The target is a DUF1579 domain-containing protein from Chloroflexota.

Target sequence: MSTAEKHAALFAGRWVGETQGYDAPAHIWEITQNGPNLAIDTRWEGESRSMRLHATALADEPAIMLGETKAVLVGAQHFVIRGWDTNDTRGGVGPHYDVVFARPGLAELQSAAMWEAFNAANPLADE

Starting minibinder: SIEEAIEEVVEDFEEEVKMISKGKIPITKQILSAIRFDLKILKSYLENIDLPPEDKKRMLEIIKFLEKVLKKN

Predicted structure:
Amino acid sequence: MSTAEKHAALFAGRWVGETQGYDAPAHIWEITQNGPNLAIDTRWEGESRSMRLHATALADEPAIMLGETKAVLVGAQHFVIRGWDTNDTRGGVGPHYDVVFARPGLAELQSAAMWEAFNAANPLADE
Amino acid sequence: SIEEAIEEVVEDFEEEVKMISKGKIPITKQILSAIRFDLKILKSYLENIDLPPEDKKRMLEIIKFLEKVLKKN
Repeated sequence: MSTAEKHAALFAGRWVGETQGYDAPAHIWEITQNGPNLAIDTRWEGESRSMRLHATALADEPAIMLGETKAVLVGAQHFVIRGWDTNDTRGGVGPHYDVVFARPGLAELQSAAMWEAFNAANPLADE
Repeated sequence: SIEEAIEEVVEDFEEEVKMISKGKIPITKQILSAIRFDLKILKSYLENIDLPPEDKKRMLEIIKFLEKVLKKN
């Protein structure tokens, strides 16, 4: 098993995403691994219709790429997406969002604290 | 149920311990950062949730292992 496949395994399963700075429905993700690749069934909390996203794990860090957007593992129960363009990069329509994903259940209560810890440990280069 | 939620939490962390102890994931700066965050969460659960004794023991063993990894690296 390659390092990328090992990193992909960390993201498999169910996740609940909380958009930072917005009062929005949660993102409900179900991730299925196929080697270093991931199929992501995503829906909004309260909606039954889902969409399919695809990601590929990186070998050099515990992260996956959704197009040009990186999702980074930040603990056993959390990963983050910083600056996610959920409307695709087609001309940059709409804002970019920061989303913290947690395993369903108790981990969801820790998403805000995890977001603050992640930003403290991983400051952006721009000022 | 609360019992099922606690079991899921313990299982998530036991899987992390398994992957580290078997060398399945590299111990990078990012993984060490994740371990520090995980320790903070585990200690919060021990302080704030009335855990069944078996689950408390499992969480304490996870904490001991993760602290050892941090000291070694």

All structures and binding outcomes here come from computation, not from experiment.

## Variant 1: position 16

Q: In the binder's first helix, Glu16 packs against the target's Ala76. What happens on mutating glutamate 16 to tyrosine?

A: The result is a predicted gain, and this variant becomes the reference, the design to beat. Tyr16 covers the target's Leu73, Gly75 and Ala76. A ring probably suits this nonpolar patch better than a charge does.

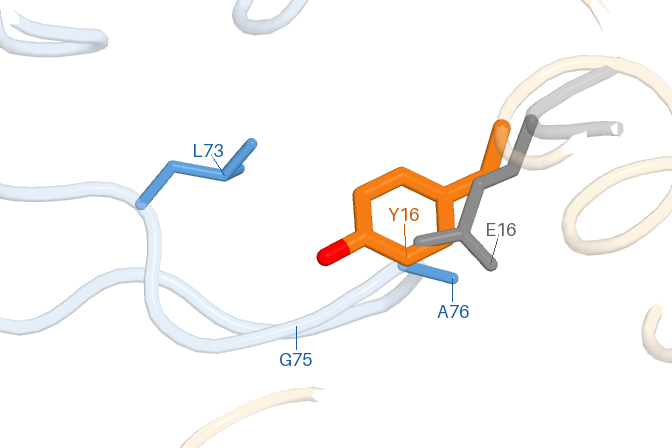
Glutamate 16 to tyrosine, with the old side chain gray, the new one orange and target residues Leu73, Gly75 and Ala76 blue. Throughout, dashed lines are the polar contacts of just the one model drawn; the text counts only contacts that most of the models share.

## Variant 2: position 9

Q: Val9, also in the first helix, rests on the target's Gln77. How does valine 9 to threonine fare?

A: It is predicted to boost binding greatly and is carried forward. The pose shifts, and Thr9 packs on the target's Leu106, hydrogen-bonds to that residue's backbone and makes a backbone hydrogen bond to Gln77. Threonine likely helps by adding a hydroxyl while keeping valine's shape.

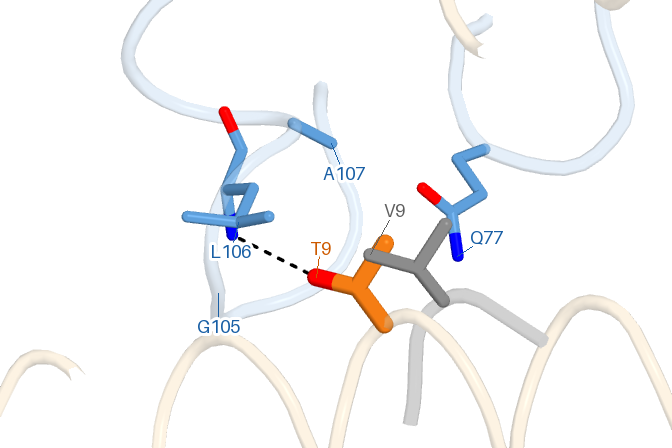
Valine 9 to threonine, beside target Gln77 and Leu106.

## Variant 3: position 16

Q: Tyr16 now sits against the target's Ala76. What does tyrosine 16 to tryptophan do?

A: This mutation is expected to reduce affinity, so tyrosine stays. Trp16 touches the target's Leu73 and Ala76, while the binder's Pro26 leaves target His7. The contacts offer no clear explanation.

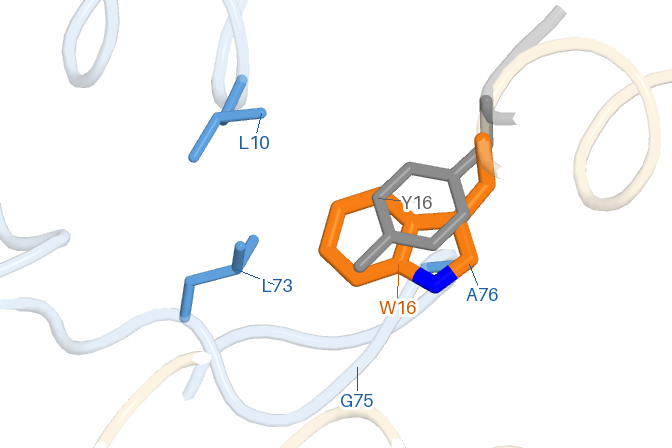
Tyrosine 16 to tryptophan, near target Leu73, Gly75 and Ala76.

## Variant 4: positions 5, 16 and 38

Q: Ala5 touches target Gly105 and Leu106, and Tyr16 touches Ala76. Asp38, in the second helix, packs on target Gly75 and Ala76 and hydrogen-bonds to the Ala76 backbone. What if we combine alanine 5 to glycine, tyrosine 16 to tryptophan and aspartate 38 to glutamate?

A: Predicted binding is about level, and the reference stands. In a shifted pose, Gly5 has no steady contact, Trp16 covers Gly75 and Ala76, and Glu38 keeps the hydrogen bond. Thr9 loses Leu106, but new bonds to target Gln77 may compensate.

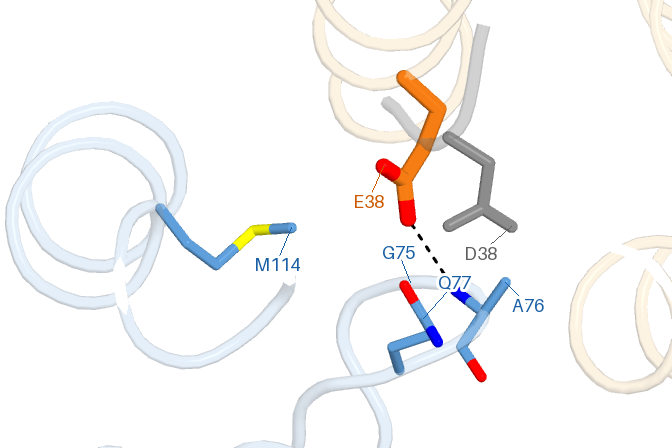
Aspartate 38 to glutamate, near target Gly75, Ala76 and Gln77.

## Variant 5: positions 16 and 31

Q: Tyr16 contacts target Ala76, and the second helix's Ile31 contacts target Pro62. What follows from tyrosine 16 to lysine plus isoleucine 31 to alanine?

A: The pair is predicted to destabilize the complex severely and is dropped. No reliable binding pose emerges. Both mutations give up nonpolar packing surface, and either could be responsible.

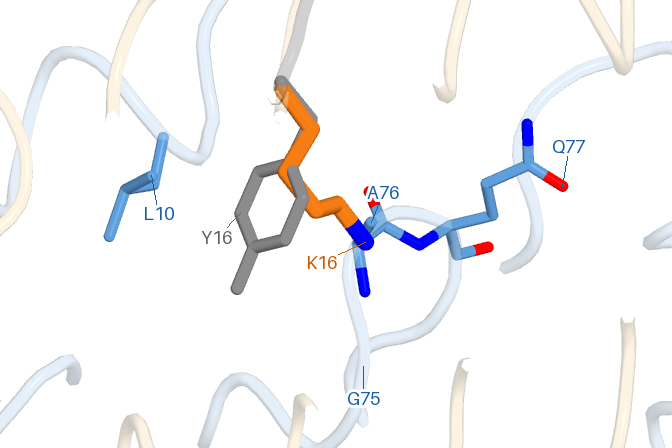
Tyrosine 16 to lysine, overlaid on the reference pose near target Gly75 and Ala76.

## Variant 6: position 34

Q: Ala34, in the second helix, grazes the target's Val74 and Gly75. What about alanine 34 to glutamate?

A: A large predicted loss rules it out. The binder cannot be placed with confidence, perhaps because a long, charged side chain has no room against this nonpolar strand.

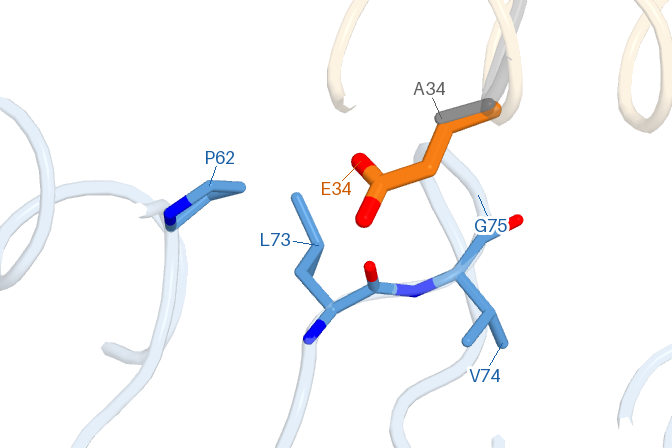
Alanine 34 to glutamate, overlaid on the reference pose near target Val74 and Gly75.

## Variant 7: position 45

Q: Late in the second helix, Tyr45 packs on target Leu106 and Gln110 and hydrogen-bonds to the backbones of Leu106 and Ala107. How does tyrosine 45 to leucine compare?

A: It is expected to reduce affinity sharply, and Tyr45 is retained. Leucine keeps only the Leu106 packing, suggesting that tyrosine's reach and hydroxyl matter here.

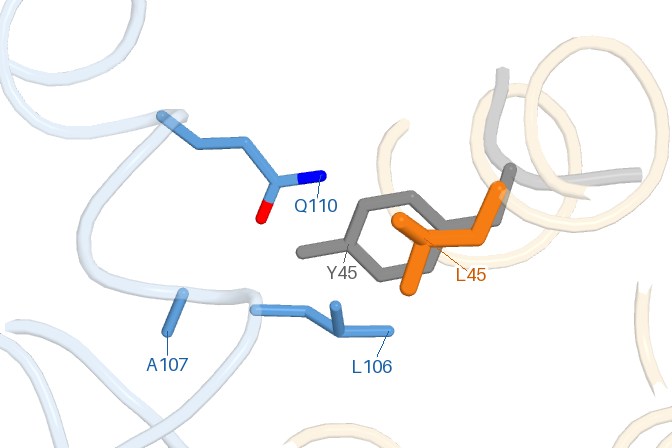
Tyrosine 45 to leucine, beside target Leu106, Ala107 and Gln110.

## Variant 8: position 30

Q: Early in the second helix, Gln30 leans on the target's Pro62. What is the effect of glutamine 30 to alanine?

A: Affinity is expected to stay much the same, so the reference holds. Alanine still reaches Pro62, implying that the amide adds little.

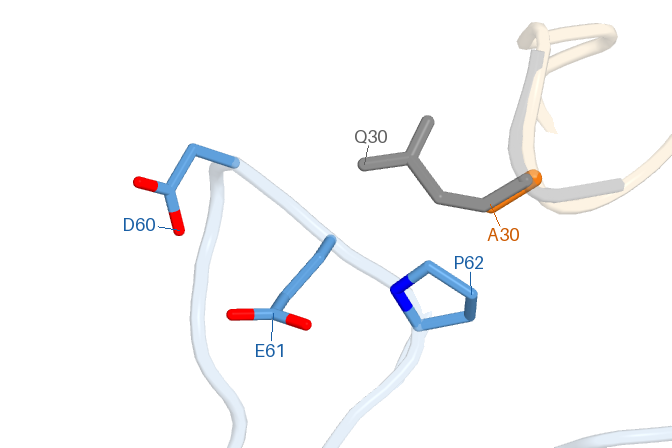
Glutamine 30 to alanine, near target Asp60, Glu61 and Pro62.

## Variant 9: positions 16 and 38

Q: Tyr16 and Asp38 both pack on target Ala76, with Asp38 also touching Gly75 and bonding to the Ala76 backbone. What comes of tyrosine 16 to phenylalanine with aspartate 38 to glutamine?

A: Together they are predicted to diminish binding greatly, and neither is kept. Phe16 covers target Leu73, Gly75 and Ala76, while Gln38 touches Gly75 and Met114 without the hydrogen bond. The pose shifts, and Thr9 loses its backbone bond to target Gln77. The missing bonds are a plausible cause, though neither mutation is tested alone.

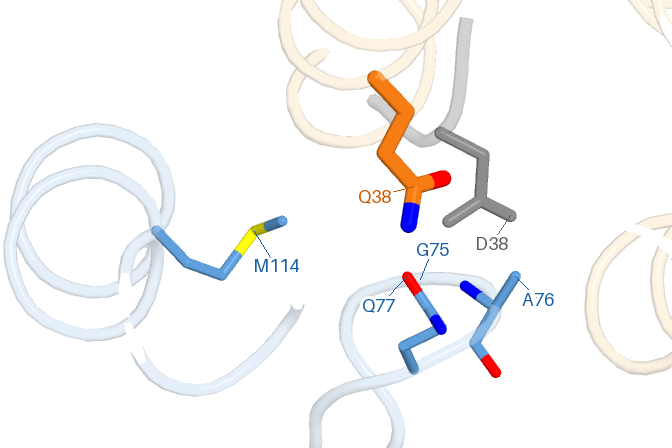
Aspartate 38 to glutamine, near target Gly75, Ala76 and Met114.

## Variant 10: positions 30 and 48

Q: Gln30 touches target Pro62, while Asn48, at the second helix's end, has no steady partner. How do glutamine 30 to glutamate and asparagine 48 to glutamate fare?

A: They are predicted to stabilize the complex, giving a new reference. Glu30 stays on Pro62, and Glu48 makes no lasting contact, so neither site explains the result. Elsewhere, the binder's Ala5 and Ile6 trade target Leu106 for Leu109.

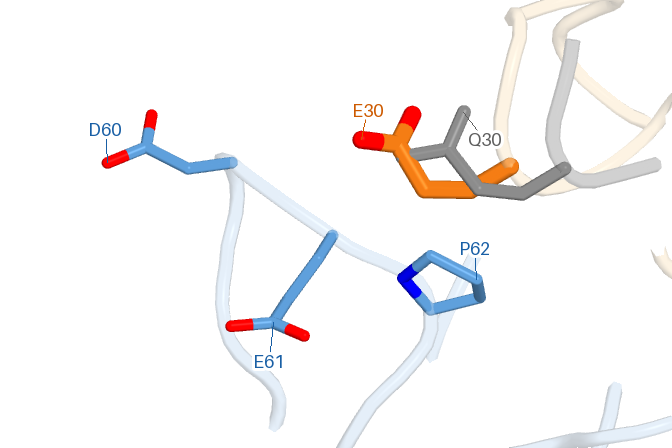
Glutamine 30 to glutamate, near target Asp60, Glu61 and Pro62.

## Variant 11: position 24

Q: In the loop between the binder's helices, Lys24 brushes the target's Lys6. What does lysine 24 to glutamine do?

A: No real change in binding is predicted, and Lys24 stays. Glutamine is just as peripheral, so this charge probably matters little.

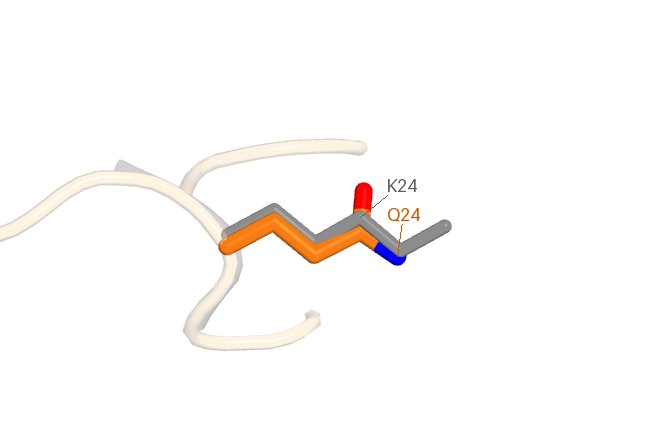
Lysine 24 to glutamine, with no target residue close enough to draw.

## Variant 12: positions 5 and 34

Q: Ala5 packs on target Gly105, Glu108 and Leu109, and Ala34 lightly touches Val74 and Gly75. What if we pair alanine 5 to glycine with alanine 34 to serine?

A: The outcome is a predicted loss, leaving the reference in place. Ser34 hydrogen-bonds to the Gly75 backbone, but Gly5 hardly meets the target. The pose shifts, and Thr9 loses its backbone bond to target Gln77. These losses may outweigh the new bond.

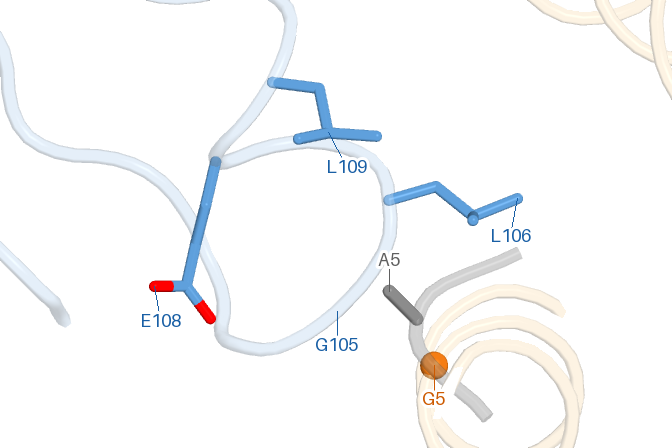
Alanine 5 to glycine, near target Gly105, Glu108 and Leu109.

## Variant 13: positions 8, 9 and 12

Q: Along the first helix, Glu8 touches target Gly105 and Asp12 touches Gln77. Thr9 hydrogen-bonds with target Gln77 and Leu106 and packs on Leu106 and Leu109. What about glutamate 8 to alanine, threonine 9 to isoleucine and aspartate 12 to glutamate?

A: The trio is predicted to destabilize the complex badly and is set aside. No dependable pose is found. Removing the Thr9 hydroxyl is a suspect, given variant 2, but the three effects cannot be separated.

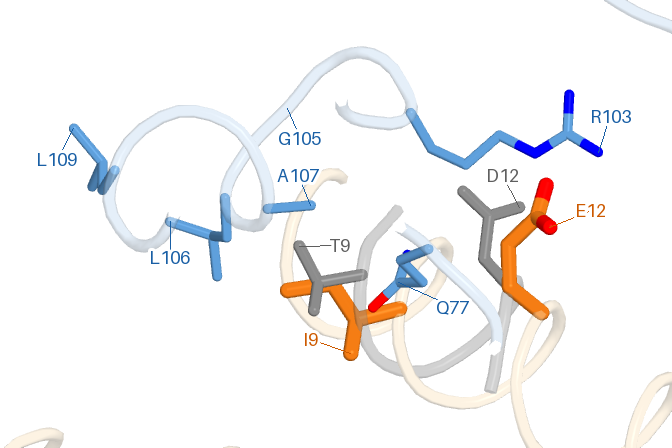
Threonine 9 to isoleucine and aspartate 12 to glutamate, near target Gln77, Arg103 and Leu106.

## Variant 14: positions 30 and 41

Q: In the second helix, Glu30 meets target Pro62 and Ile41 meets target His78. What follows from glutamate 30 to aspartate and isoleucine 41 to threonine?

A: This combination is predicted to diminish binding, so it is discarded. Asp30 still touches Pro62, whereas Thr41 only skims target Gln110. Lost hydrophobic packing at position 41 seems the likelier cause, though it is not isolated.

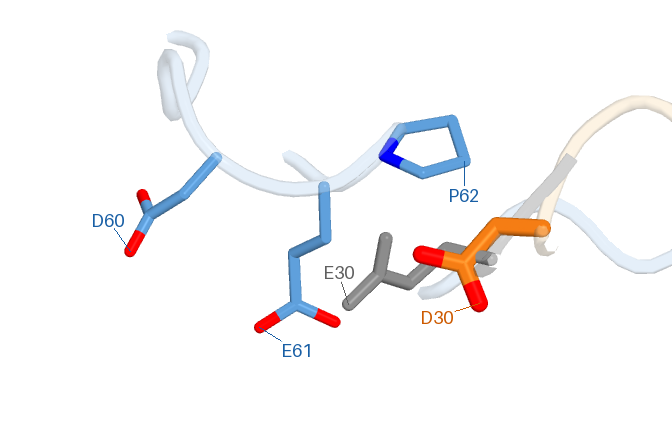
Glutamate 30 to aspartate, near target Asp60, Glu61 and Pro62.

## Variant 15: positions 2, 33 and 44

Q: Ile2, in the first helix, grazes target Glu108 and Leu109, while the second helix's Ser33 and Ser44 lack steady contacts. How do isoleucine 2 to lysine, serine 33 to lysine and serine 44 to isoleucine fare?

A: They are expected to enhance affinity, and all three enter the reference. Lys2 packs on target Leu109, Lys33 brushes Ala121, and Ile44 settles on Ala113 and Met114. The added hydrophobic contact may help, but no single mutation can take the credit.

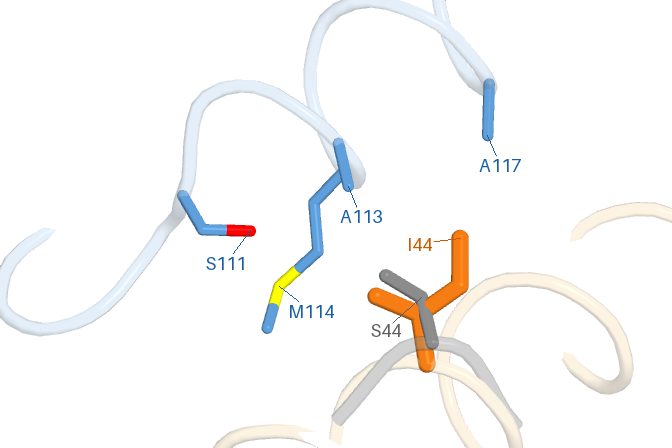
Serine 44 to isoleucine, beside target Ala113 and Met114.

## Variant 16: position 12

Q: Asp12 packs on the target's Gln77 and Arg103. What happens with aspartate 12 to asparagine?

A: Predicted affinity barely moves, and Asp12 remains. Asn12 hydrogen-bonds to Gln77 but leaves Arg103, plausibly an even trade.

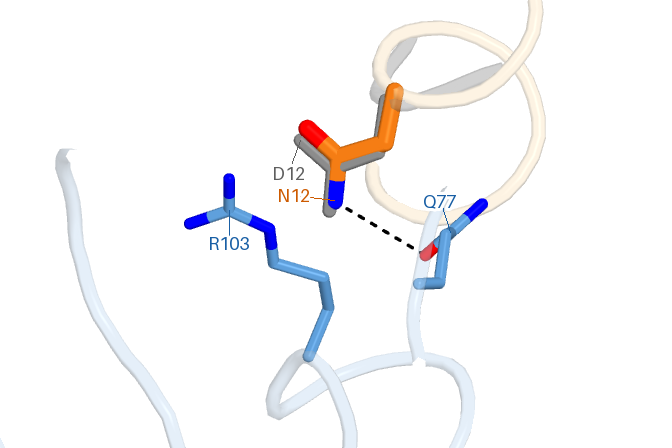
Aspartate 12 to asparagine, beside target Gln77 and Arg103.

## What this target wants

The best design overall is variant 15, a large predicted gain over the start. It carries Lys2, Thr9, Tyr16, Glu30, Lys33, Ile44 and Glu48.

Final sequence: SKEEAIEETVEDFEEYVKMISKGKIPITKEILKAIRFDLKILKIYLEEIDLPPEDKKRMLEIIKFLEKVLKKN

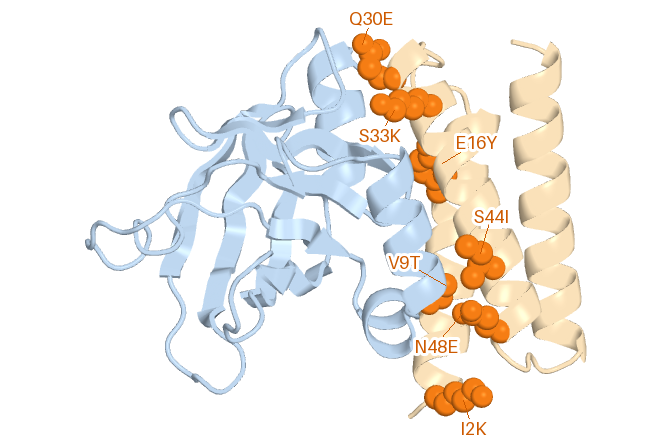
The final complex, with the target pale blue, the binder pale orange and side chains that differ from the start as orange spheres.

The predictions favor a binder whose two helices engage the target's Leu73 to His78 stretch and its helical region from Gly105 to Ala121. In the first helix, they favor threonine at 9, hydrogen-bonding with target Gln77 and Leu106, and tyrosine at 16, against target Leu10 and Ala76.

In the second helix, they favor small Ala34 over target Val74, an Asp38 that bonds to the target's Ala76 backbone, and Tyr45 on target Leu106. Phe37, never mutated, packs alongside. Hydrophobic Ile41 and Ile44 cover target Met114, though their support comes only from combined mutations. Positions 12, 24 and 30 tolerate the single substitutions tried.

The clearest things to avoid, by these predictions, are glutamate at 34, leucine at 45 and, less severely, tryptophan alone at 16. Combinations that strip nonpolar packing from 16 and 31, or replace Thr9 along with its neighbors, are also strongly disfavored.